Mutations in a nanobody against a DUF2169 domain

The site on this DUF2169 domain-containing protein from Alteromonadales posed a problem of mixed chemistry. Its strands and neighbouring loops carried carboxylates, arginines, histidines and exposed hydrophobic side chains. A binder had to cover the nonpolar patches while finding partners for the charged and polar groups it buried.

Target sequence: MDRINLQAKTKALPGVIECYAAQSPHTRAREARIHRLMIPLQLFDSGLDYEEQPVDTVLLFDHYLLKLSAPGELGGLNLSHDYYPDAEASVYLGNAHNRCEVERLELEHIQSNEFKVSGDLLIDFENEMVAENERFSFVTTAAYQVA

Starting nanobody: QVQLQESGGGLVQAGGSLRLSCAASGGIRRFRTMAWFRQAPGKAREFAAGILLSAPLTDYEDSVKGRFTISRDNAKNTMYLQMNSLKPEDTAVYYCAAVPTQRASLSLSESELDYWGKGTQVTVSS

The predicted pose of the binder on its target:
Amino acid sequence: MDRINLQAKTKALPGVIECYAAQSPHTRAREARIHRLMIPLQLFDSGLDYEEQPVDTVLLFDHYLLKLSAPGELGGLNLSHDYYPDAEASVYLGNAHNRCEVERLELEHIQSNEFKVSGDLLIDFENEMVAENERFSFVTTAAYQVA
Amino acid sequence: QVQLQESGGGLVQAGGSLRLSCAASGGIRRFRTMAWFRQAPGKAREFAAGILLSAPLTDYEDSVKGRFTISRDNAKNTMYLQMNSLKPEDTAVYYCAAVPTQRASLSLSESELDYWGKGTQVTVSS
């Protein structure tokens, strides 16, 4: 399988943090607040001849069960899979939802509802037979969406 | 054009096992979430088991937890429901369902699933 070389082809753009009420059957706490972070990637050509180019996709970090008293408590959390092994991390590419191992995901409160976001991912393209596995590191910002 | 196809239903005695399969034309890789729903006679269709294909996350309706196991086989592009220790109240038509979009809710509610199979009958005799 060929390597996409995603790190050289795109970069993270400003994203969004959402908090929503858990209605999902796969959560045990129906009142639980779930956090989702969506980080757009700059449009890029994947080099895959079977999908539409340019690729328009996001890094999705979802199903984080966080016990926060206020949004500012997002700052300083370690959101790696070591601490949150059940959280979703993925990127849609090559007509598949490709799982990511979150080696590092950190938020730093900047001001108001804005956060600096940085992360180190291992993208498991091979699980979906899309490409060789590869690492992806990013730095961007994200805004916390008020309900 | 995507079609979901269930198989593996049938008649089984209480305490027995069945394995349901769900295949999709073009494979299951494009789906973010897949699920099994079931509809007992005279009842509403209800969630039984779900799987998030983009993470190792599964969930189960309380009455089947510990007895049913949902899984996928990447090489065969097939989702499975292993049903053990079957009870007469498990008698139902079982439906495979799926959501392809990245914006899909993490909720596995019936209204959020875009693709549905025709169903396969499971009958558990006492």

Every structure and outcome here was computed, and none was measured in an assay. Residues are numbered sequentially along each chain, not by an antibody scheme. Each mutant was built on the incumbent, the best design up to that point, and compared with it. Mutated positions always belong to the binder, and the residues they touched belong to the target.

1. The mutations were arginine 32 to threonine, alanine 55 to valine and leucine 106 to phenylalanine. In CDR1, Arg32 had formed salt bridges with the target's Asp62 and Glu88 and rested on His97, close to the like-charged Arg36. Ala55 in CDR2 touched Glu88, and Leu106 in CDR3 touched Asp62. Predicted binding was greatly reduced, with no reliable placement of the binder. Threonine cannot form salt bridges, which may have contributed.

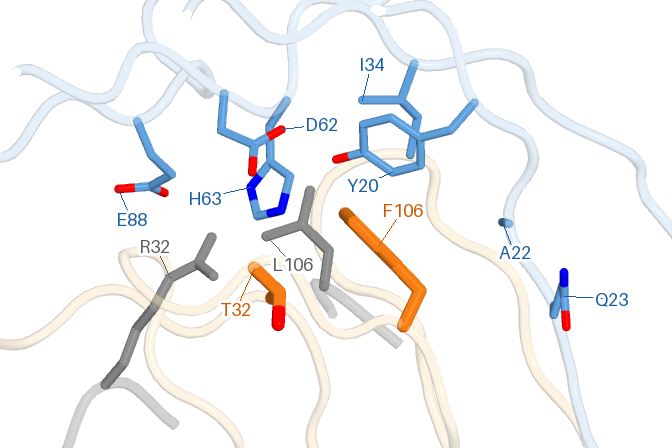
Leucine 106 to phenylalanine and arginine 32 to threonine near target Asp62, His63 and Glu88, with old side chains gray, new ones orange and target residues blue. Throughout, dashed lines are the polar contacts of just the one model drawn; the description keeps to bonds found in a majority of the models.

2. This mutant combined proline 56 to glycine, glutamine 102 to leucine and serine 107 to arginine. Pro56 in CDR2 had no stable partner. In CDR3, Gln102 hydrogen-bonded to the target's Thr57 and lay against Tyr92, while Ser107 grazed Gln23 and Ser24. The predicted effect was strongly negative, and the complex could not be modelled with confidence. Leucine lacks the hydrogen-bonding amide, and glycine may have loosened CDR2.

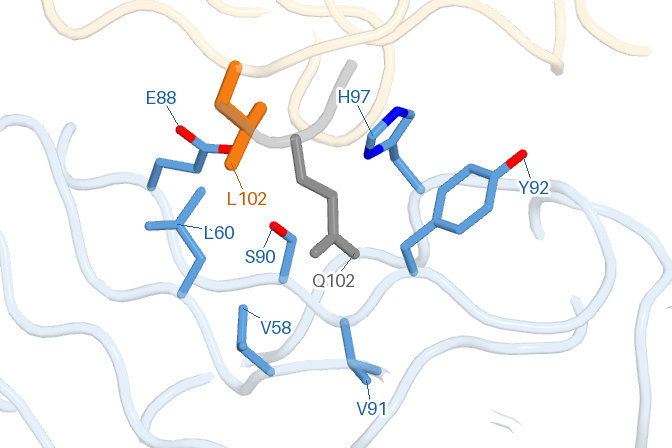
Glutamine 102 to leucine, overlaid on the incumbent's pose, near target Val58, Leu60 and Tyr92.

3. Leucine 53 to glutamate and serine 54 to arginine, both in CDR2, accompanied leucine 108 to aspartate in CDR3. The Leu53 backbone had hydrogen-bonded to the target's Arg99, Ser54 had hydrogen-bonded to Glu88, and Leu108 had brushed Ser24 and Pro25. The modelled interface deteriorated sharply, leaving no dependable pose. Although Arg99 and Glu88 offered complementary charges, the longer side chains may not have fitted.

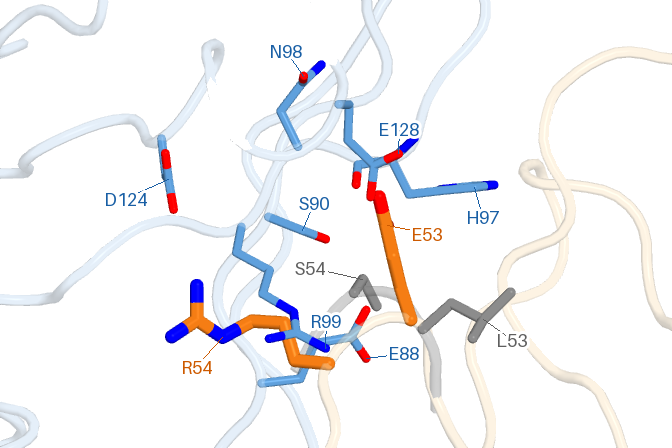
Serine 54 to arginine and leucine 53 to glutamate, overlaid on the incumbent's pose, near target Glu88, His97 and Arg99.

4. Next came arginine 29 to glutamine, leucine 106 to phenylalanine and serine 107 to arginine. Arg29 in CDR1 had held the target's Glu128 by a salt bridge and a hydrogen bond to its backbone. Leu106 lay on Asp62, and Ser107 skimmed Gln23 and Ser24. Predicted binding was far weaker, and the binder's position was uncertain. The lost charge pair and the added CDR3 bulk were both plausible causes.

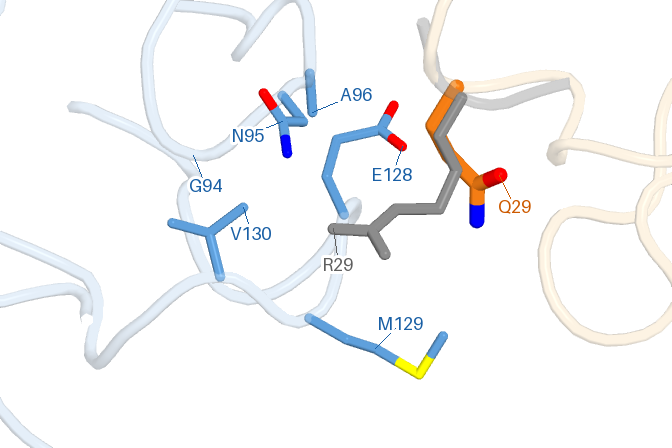
Arginine 29 to glutamine, overlaid on the incumbent's pose, near target Ala96, Glu128 and Met129.

5. The mutations were arginine 32 to lysine, serine 54 to alanine and glutamine 102 to leucine. Arg32 had bridged the target's Asp62 and Glu88, while Ser54 and Gln102 hydrogen-bonded to Glu88 and Thr57, respectively. The set was predicted to be very harmful and gave no trustworthy complex. Lysine kept the charge, but the broad guanidinium, hydroxyl and amide all disappeared, probably thinning the polar network.

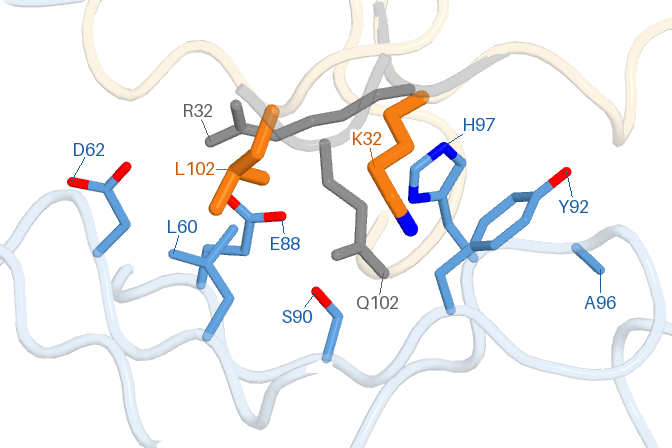
Glutamine 102 to leucine and arginine 32 to lysine, overlaid on the incumbent's pose, near target Asp62, Glu88 and Tyr92.

6. Serine 54 to glycine and alanine 55 to arginine were joined by glutamine 102 to leucine. Both CDR2 residues had rested on the target's Glu88, and Gln102 had reached Thr57 and Tyr92. Predicted binding fell steeply, with no well-defined pose. An arginine here might have paired with Glu88, but could also have been repelled by the target's Arg99.

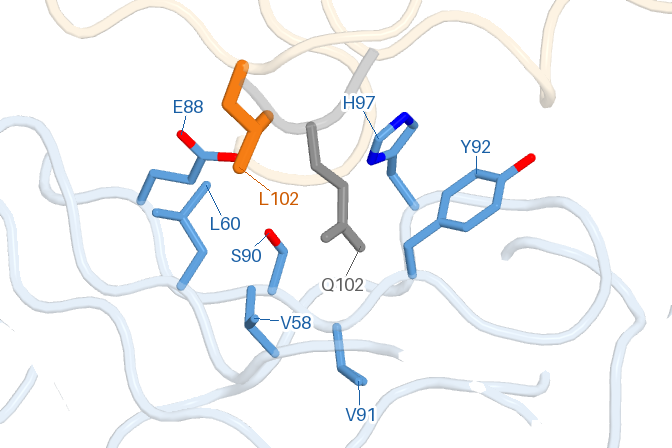
Glutamine 102 to leucine, overlaid on the incumbent's pose, beside target Leu60, Tyr92 and His97.

7. This mutant carried alanine 55 to tyrosine, aspartate 59 to methionine and serine 107 to asparagine. Ala55 had touched only the target's Glu88. Asp59 in CDR2 lay on His26 and hydrogen-bonded to the Thr27 backbone, and Ser107 grazed Gln23 and Ser24. Predicted binding was improved, and the mutant became the incumbent. Tyr55 packed against His81, Glu88 and Arg99, hydrogen-bonding to His81 and the backbone of Pro85 and Ala87. Met59 covered Ser24 and Pro25, Asn107 met Ala22, and the binder's Ser54 now rested on His97. A ring with a polar tip seemed well suited to this surface, though the three mutations shared the credit.

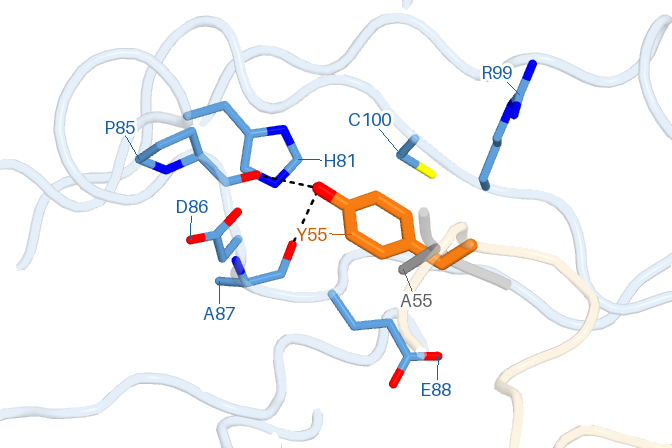
Alanine 55 to tyrosine among target His81, Pro85, Ala87, Glu88 and Arg99.

8. Leucine 52 to isoleucine, serine 54 to glycine and glutamine 102 to leucine followed. In the new incumbent, Leu52 in CDR2 lay on the target's His63 and Glu88, Ser54 on His97, and Gln102 on Leu60. Predicted binding was much weaker. Ile52 kept both partners, but Gly54 only skimmed His97, Arg99 and Glu128, and Leu102 made no lasting contact. The cost therefore seemed likelier to lie at positions 54 and 102.

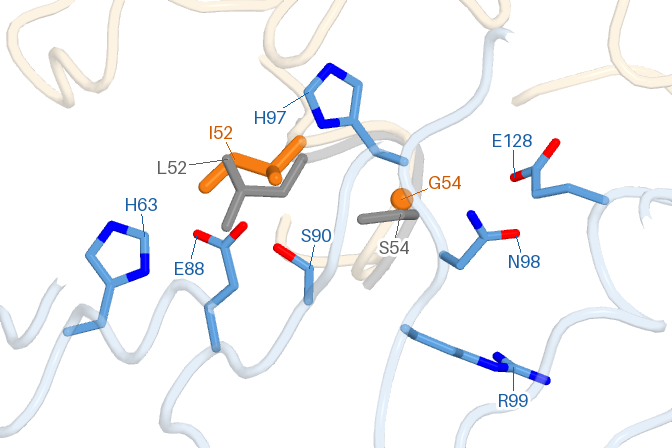
Serine 54 to glycine and leucine 52 to isoleucine near target His63, Glu88 and His97.

9. CDR2 received serine 54 to lysine, tyrosine 55 to phenylalanine and leucine 57 to phenylalanine. Ser54 had touched the target's His97, Tyr55 had hydrogen-bonded to His81, Pro85 and Ala87, and Leu57 had lain on Pro25 and His63. The modelled interface deteriorated badly, and no credible pose remained. Phe55 lacked the bonding hydroxyl, and its two enlarged neighbours may have crowded the loop.

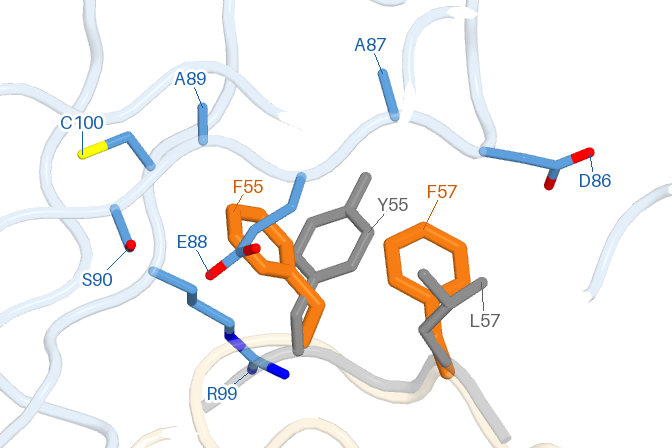
Tyrosine 55 to phenylalanine and leucine 57 to phenylalanine, overlaid on the incumbent's pose, near target Ala87, Glu88 and Arg99.

10. The mutations were phenylalanine 31 to glutamine, leucine 52 to tyrosine and glutamine 102 to isoleucine. Phe31 in CDR1 had just reached the target's His97, Leu52 lay on His63 and Glu88, and Gln102 on Leu60. The predicted effect was heavily negative, with the binder's placement unresolved. Tyrosine may have been too large at 52, or Phe31 may have supported its own loop.

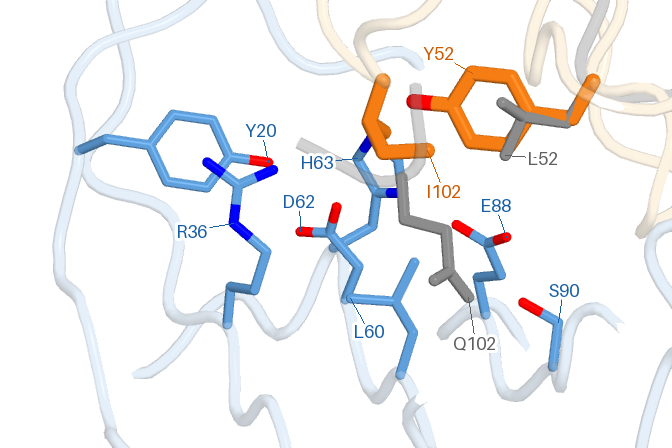
Glutamine 102 to isoleucine and leucine 52 to tyrosine, overlaid on the incumbent's pose, near target Leu60, His63 and Glu88.

11. Serine 54 to glycine was combined with two reversions, methionine 59 to aspartate and asparagine 107 to serine. Ser54 had rested on the target's His97, Met59 on Ser24 and Pro25, and Asn107 on Ala22. Predicted binding was greatly reduced. All three replacements made only glancing contacts, suggesting that Tyr55 could not compensate for looser packing elsewhere.

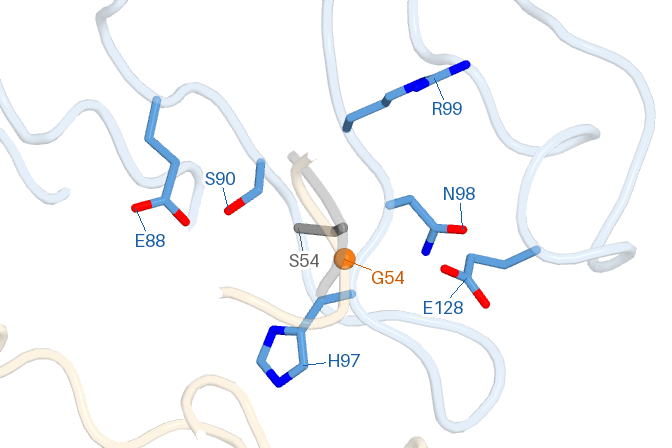
Serine 54 to glycine near target His97, Arg99 and Glu128.

12. This mutant had arginine 29 to asparagine, tyrosine 55 to phenylalanine and serine 105 to glycine. Arg29 had paired with the target's Glu128 and touched Ala96, Tyr55 had sat among His81, Glu88 and Arg99, and Ser105 in CDR3 had lain on Tyr20. The combination was predicted to be severely harmful, and no convincing complex emerged. Losing both a charge and the tyrosine hydroxyl offered a likely explanation.

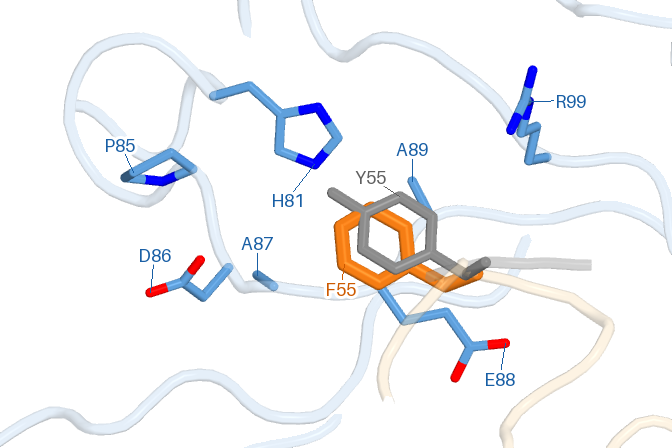
Tyrosine 55 to phenylalanine, overlaid on the incumbent's pose, among target His81, Pro85 and Ala87.

13. Arginine 30 to isoleucine came with glutamine 102 to aspartate and serine 105 to valine. The Arg30 backbone in CDR1 had hydrogen-bonded to the target's His97, while Gln102 touched Leu60 and Ser105 touched Tyr20. Predicted binding was far weaker. Val105 kept its partner, but Ile30 lost the hydrogen bond, Asp102 had no steady contact, and the binder's Asn107 left Ala22. Small gains at the target's Asp86 and Asn127 apparently did not compensate. Aspartate was perhaps too short and too charged beside Leu60.

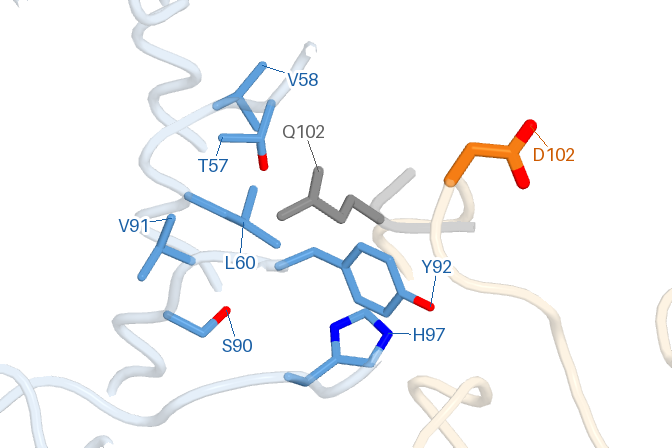
Glutamine 102 to aspartate near target Thr57, Val58, Leu60 and Tyr92.

14. The mutations were serine 54 to leucine, glutamine 102 to tyrosine and alanine 104 to proline. Ser54 had touched the target's His97, Gln102 had touched Leu60, and Ala104 in CDR3 had brushed Arg36 and Asp62. The predicted effect was strongly negative. Yet Leu54 packed on His97 and Arg99, Pro104 met Tyr20, and Tyr102 covered Met38, Val58 and Leu60 while hydrogen-bonding to Thr57 and Arg36. The binder's Arg29 lost its salt bridge to Glu128 and Asn107 left Ala22, but the contacts did not clearly explain so large a drop.

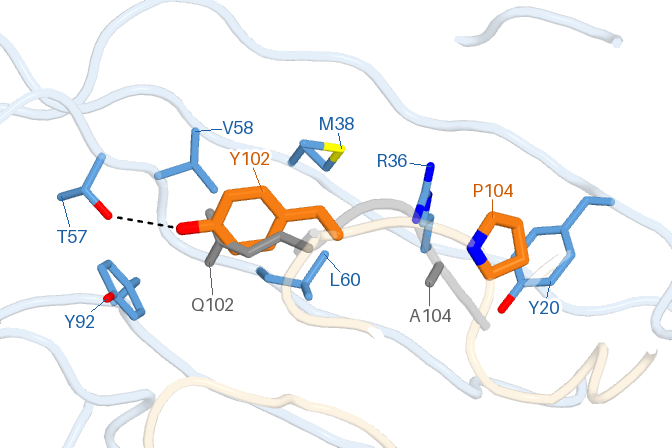
Glutamine 102 to tyrosine and alanine 104 to proline near target Tyr20, Arg36, Met38 and Val58.

15. Arginine 32 to serine, tyrosine 55 to alanine and methionine 59 to asparagine were made together. Arg32 had bridged the target's Asp62 and Glu88, Tyr55 had spanned His81, Glu88 and Arg99, and Met59 had covered Ser24 and Pro25. Predicted binding dropped sharply, without a reliable pose. The smaller side chains probably gave up both charge pairing and packing.

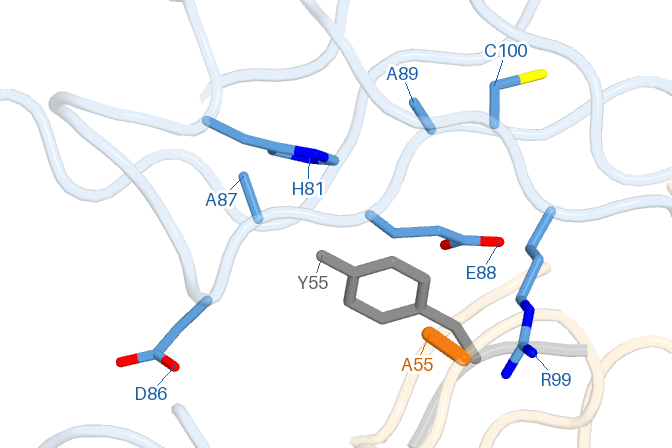
Tyrosine 55 to alanine, overlaid on the incumbent's pose, near target His81, Glu88 and Arg99.

16. This mutant combined serine 54 to glycine, tyrosine 55 to arginine and methionine 59 to aspartate. Ser54 had lain on the target's His97, Tyr55 on His81, Glu88 and Arg99, and Met59 on Ser24 and Pro25. The modelled interface deteriorated greatly, and the binder could not be placed with confidence. Arginine may have been a poor substitute for a neutral ring beside Arg99, though the accompanying pair had also been part of the much weaker prediction for mutant 11.

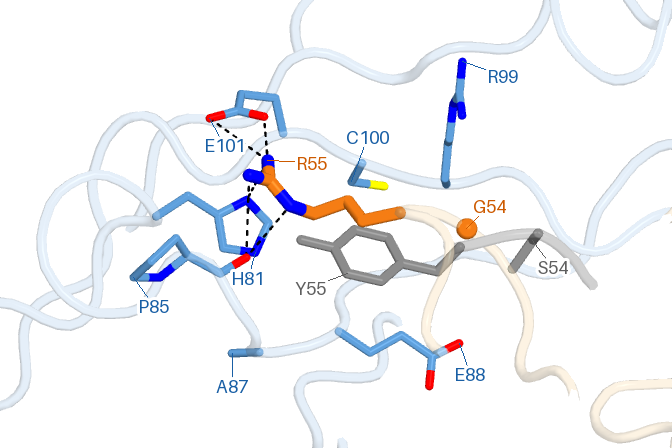
Tyrosine 55 to arginine and serine 54 to glycine near target His81, Glu88 and Arg99.

17. CDR3 received arginine 103 to tyrosine, alanine 104 to glycine and serine 105 to tyrosine. Arg103 had touched the target's Met38 and hydrogen-bonded through its backbone to Arg36. Ala104 grazed Arg36 and Asp62, and Ser105 lay on Tyr20. Predicted binding was stronger, and this mutant became the incumbent. Tyr103 kept the old contacts and added Val58, while the Gly104 backbone also bonded to Arg36. Tyr105 packed on Glu18, Tyr20 and Arg36 and hydrogen-bonded to Glu18. The binder's Gln102 gained hydrogen bonds to Thr57 and the Val58 backbone. Broader aromatic cover and less positive charge near Arg36 may both have helped.

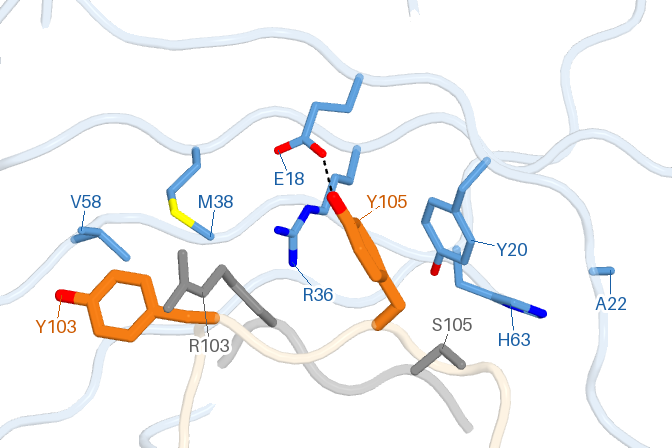
Serine 105 to tyrosine and arginine 103 to tyrosine near target Glu18, Tyr20, Arg36, Met38 and Val58.

18. The mutations were serine 54 to glycine, glutamine 102 to glutamate and tyrosine 105 to arginine. Ser54 had hydrogen-bonded to the backbone of the target's His97, and Gln102 to Thr57 and Val58, while Tyr105 covered Glu18, Tyr20 and Arg36. Predicted binding was greatly reduced. Gly54 lost its bond, and Glu102 made only a backbone bond to Arg36. Arg105 formed a salt bridge with Glu18 but sat near Arg36, where repulsion may have offset the gain. The binder's Tyr55 also lost its bond to His81, and Leu106 its contacts with Tyr20 and Asp62.

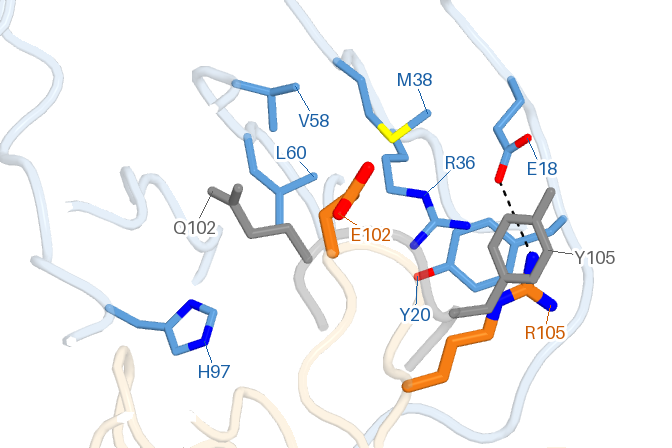
Glutamine 102 to glutamate and tyrosine 105 to arginine near target Glu18, Tyr20, Arg36 and Val58.

The best design overall was mutant 17, which carried Tyr55, Met59, Tyr103, Gly104, Tyr105 and Asn107. Its interface was modelled with confidence, and its predicted binding was far stronger than that of the starting nanobody.

Final sequence: QVQLQESGGGLVQAGGSLRLSCAASGGIRRFRTMAWFRQAPGKAREFAAGILLSYPLTMYEDSVKGRFTISRDNAKNTMYLQMNSLKPEDTAVYYCAAVPTQYGYLNLSESELDYWGKGTQVTVSS

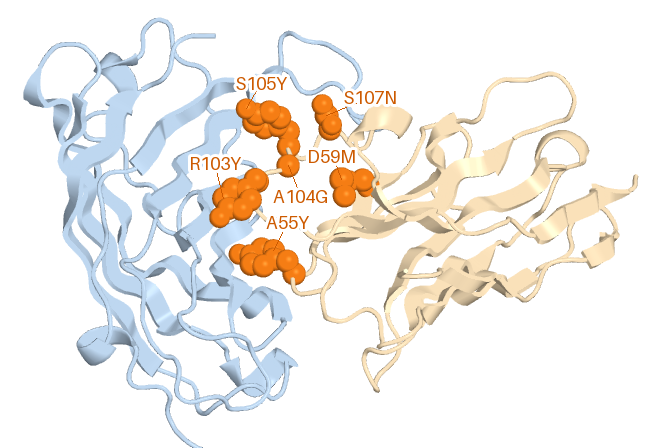
The whole final complex, with the target pale blue, the binder pale orange and the side chains that differ from the start as orange spheres.

Because mutations always came in groups, the preference at any single position remained an inference. The predictions favored a binder with arginine at 32 to bridge the target's Asp62 and Glu88, and with Arg29 and framework Arg72 facing Glu128. They favored tyrosine at 55 against His81, Glu88 and Arg99, at 103 over Met38 and Val58, and at 105 across Glu18, Tyr20 and Arg36. Neutral polar side chains suited positions 54 and 102, with serine bonding to the target's His97 and glutamine to Thr57 and Val58. Glycine at 104 bonded to Arg36 through its backbone, and leucines at 52, 57 and 106 packed around Glu88, His63 and Asp62. Met59 and Asn107 were carried forward but made no firm contact in the final model.

The predictions disfavored mutants that replaced the CDR1 arginines, Ser54 or Gln102, or that removed the Tyr55 hydroxyl. They also argued for caution in placing positive charge beside the target's Arg36 or Arg99, even when a carboxylate lay within reach.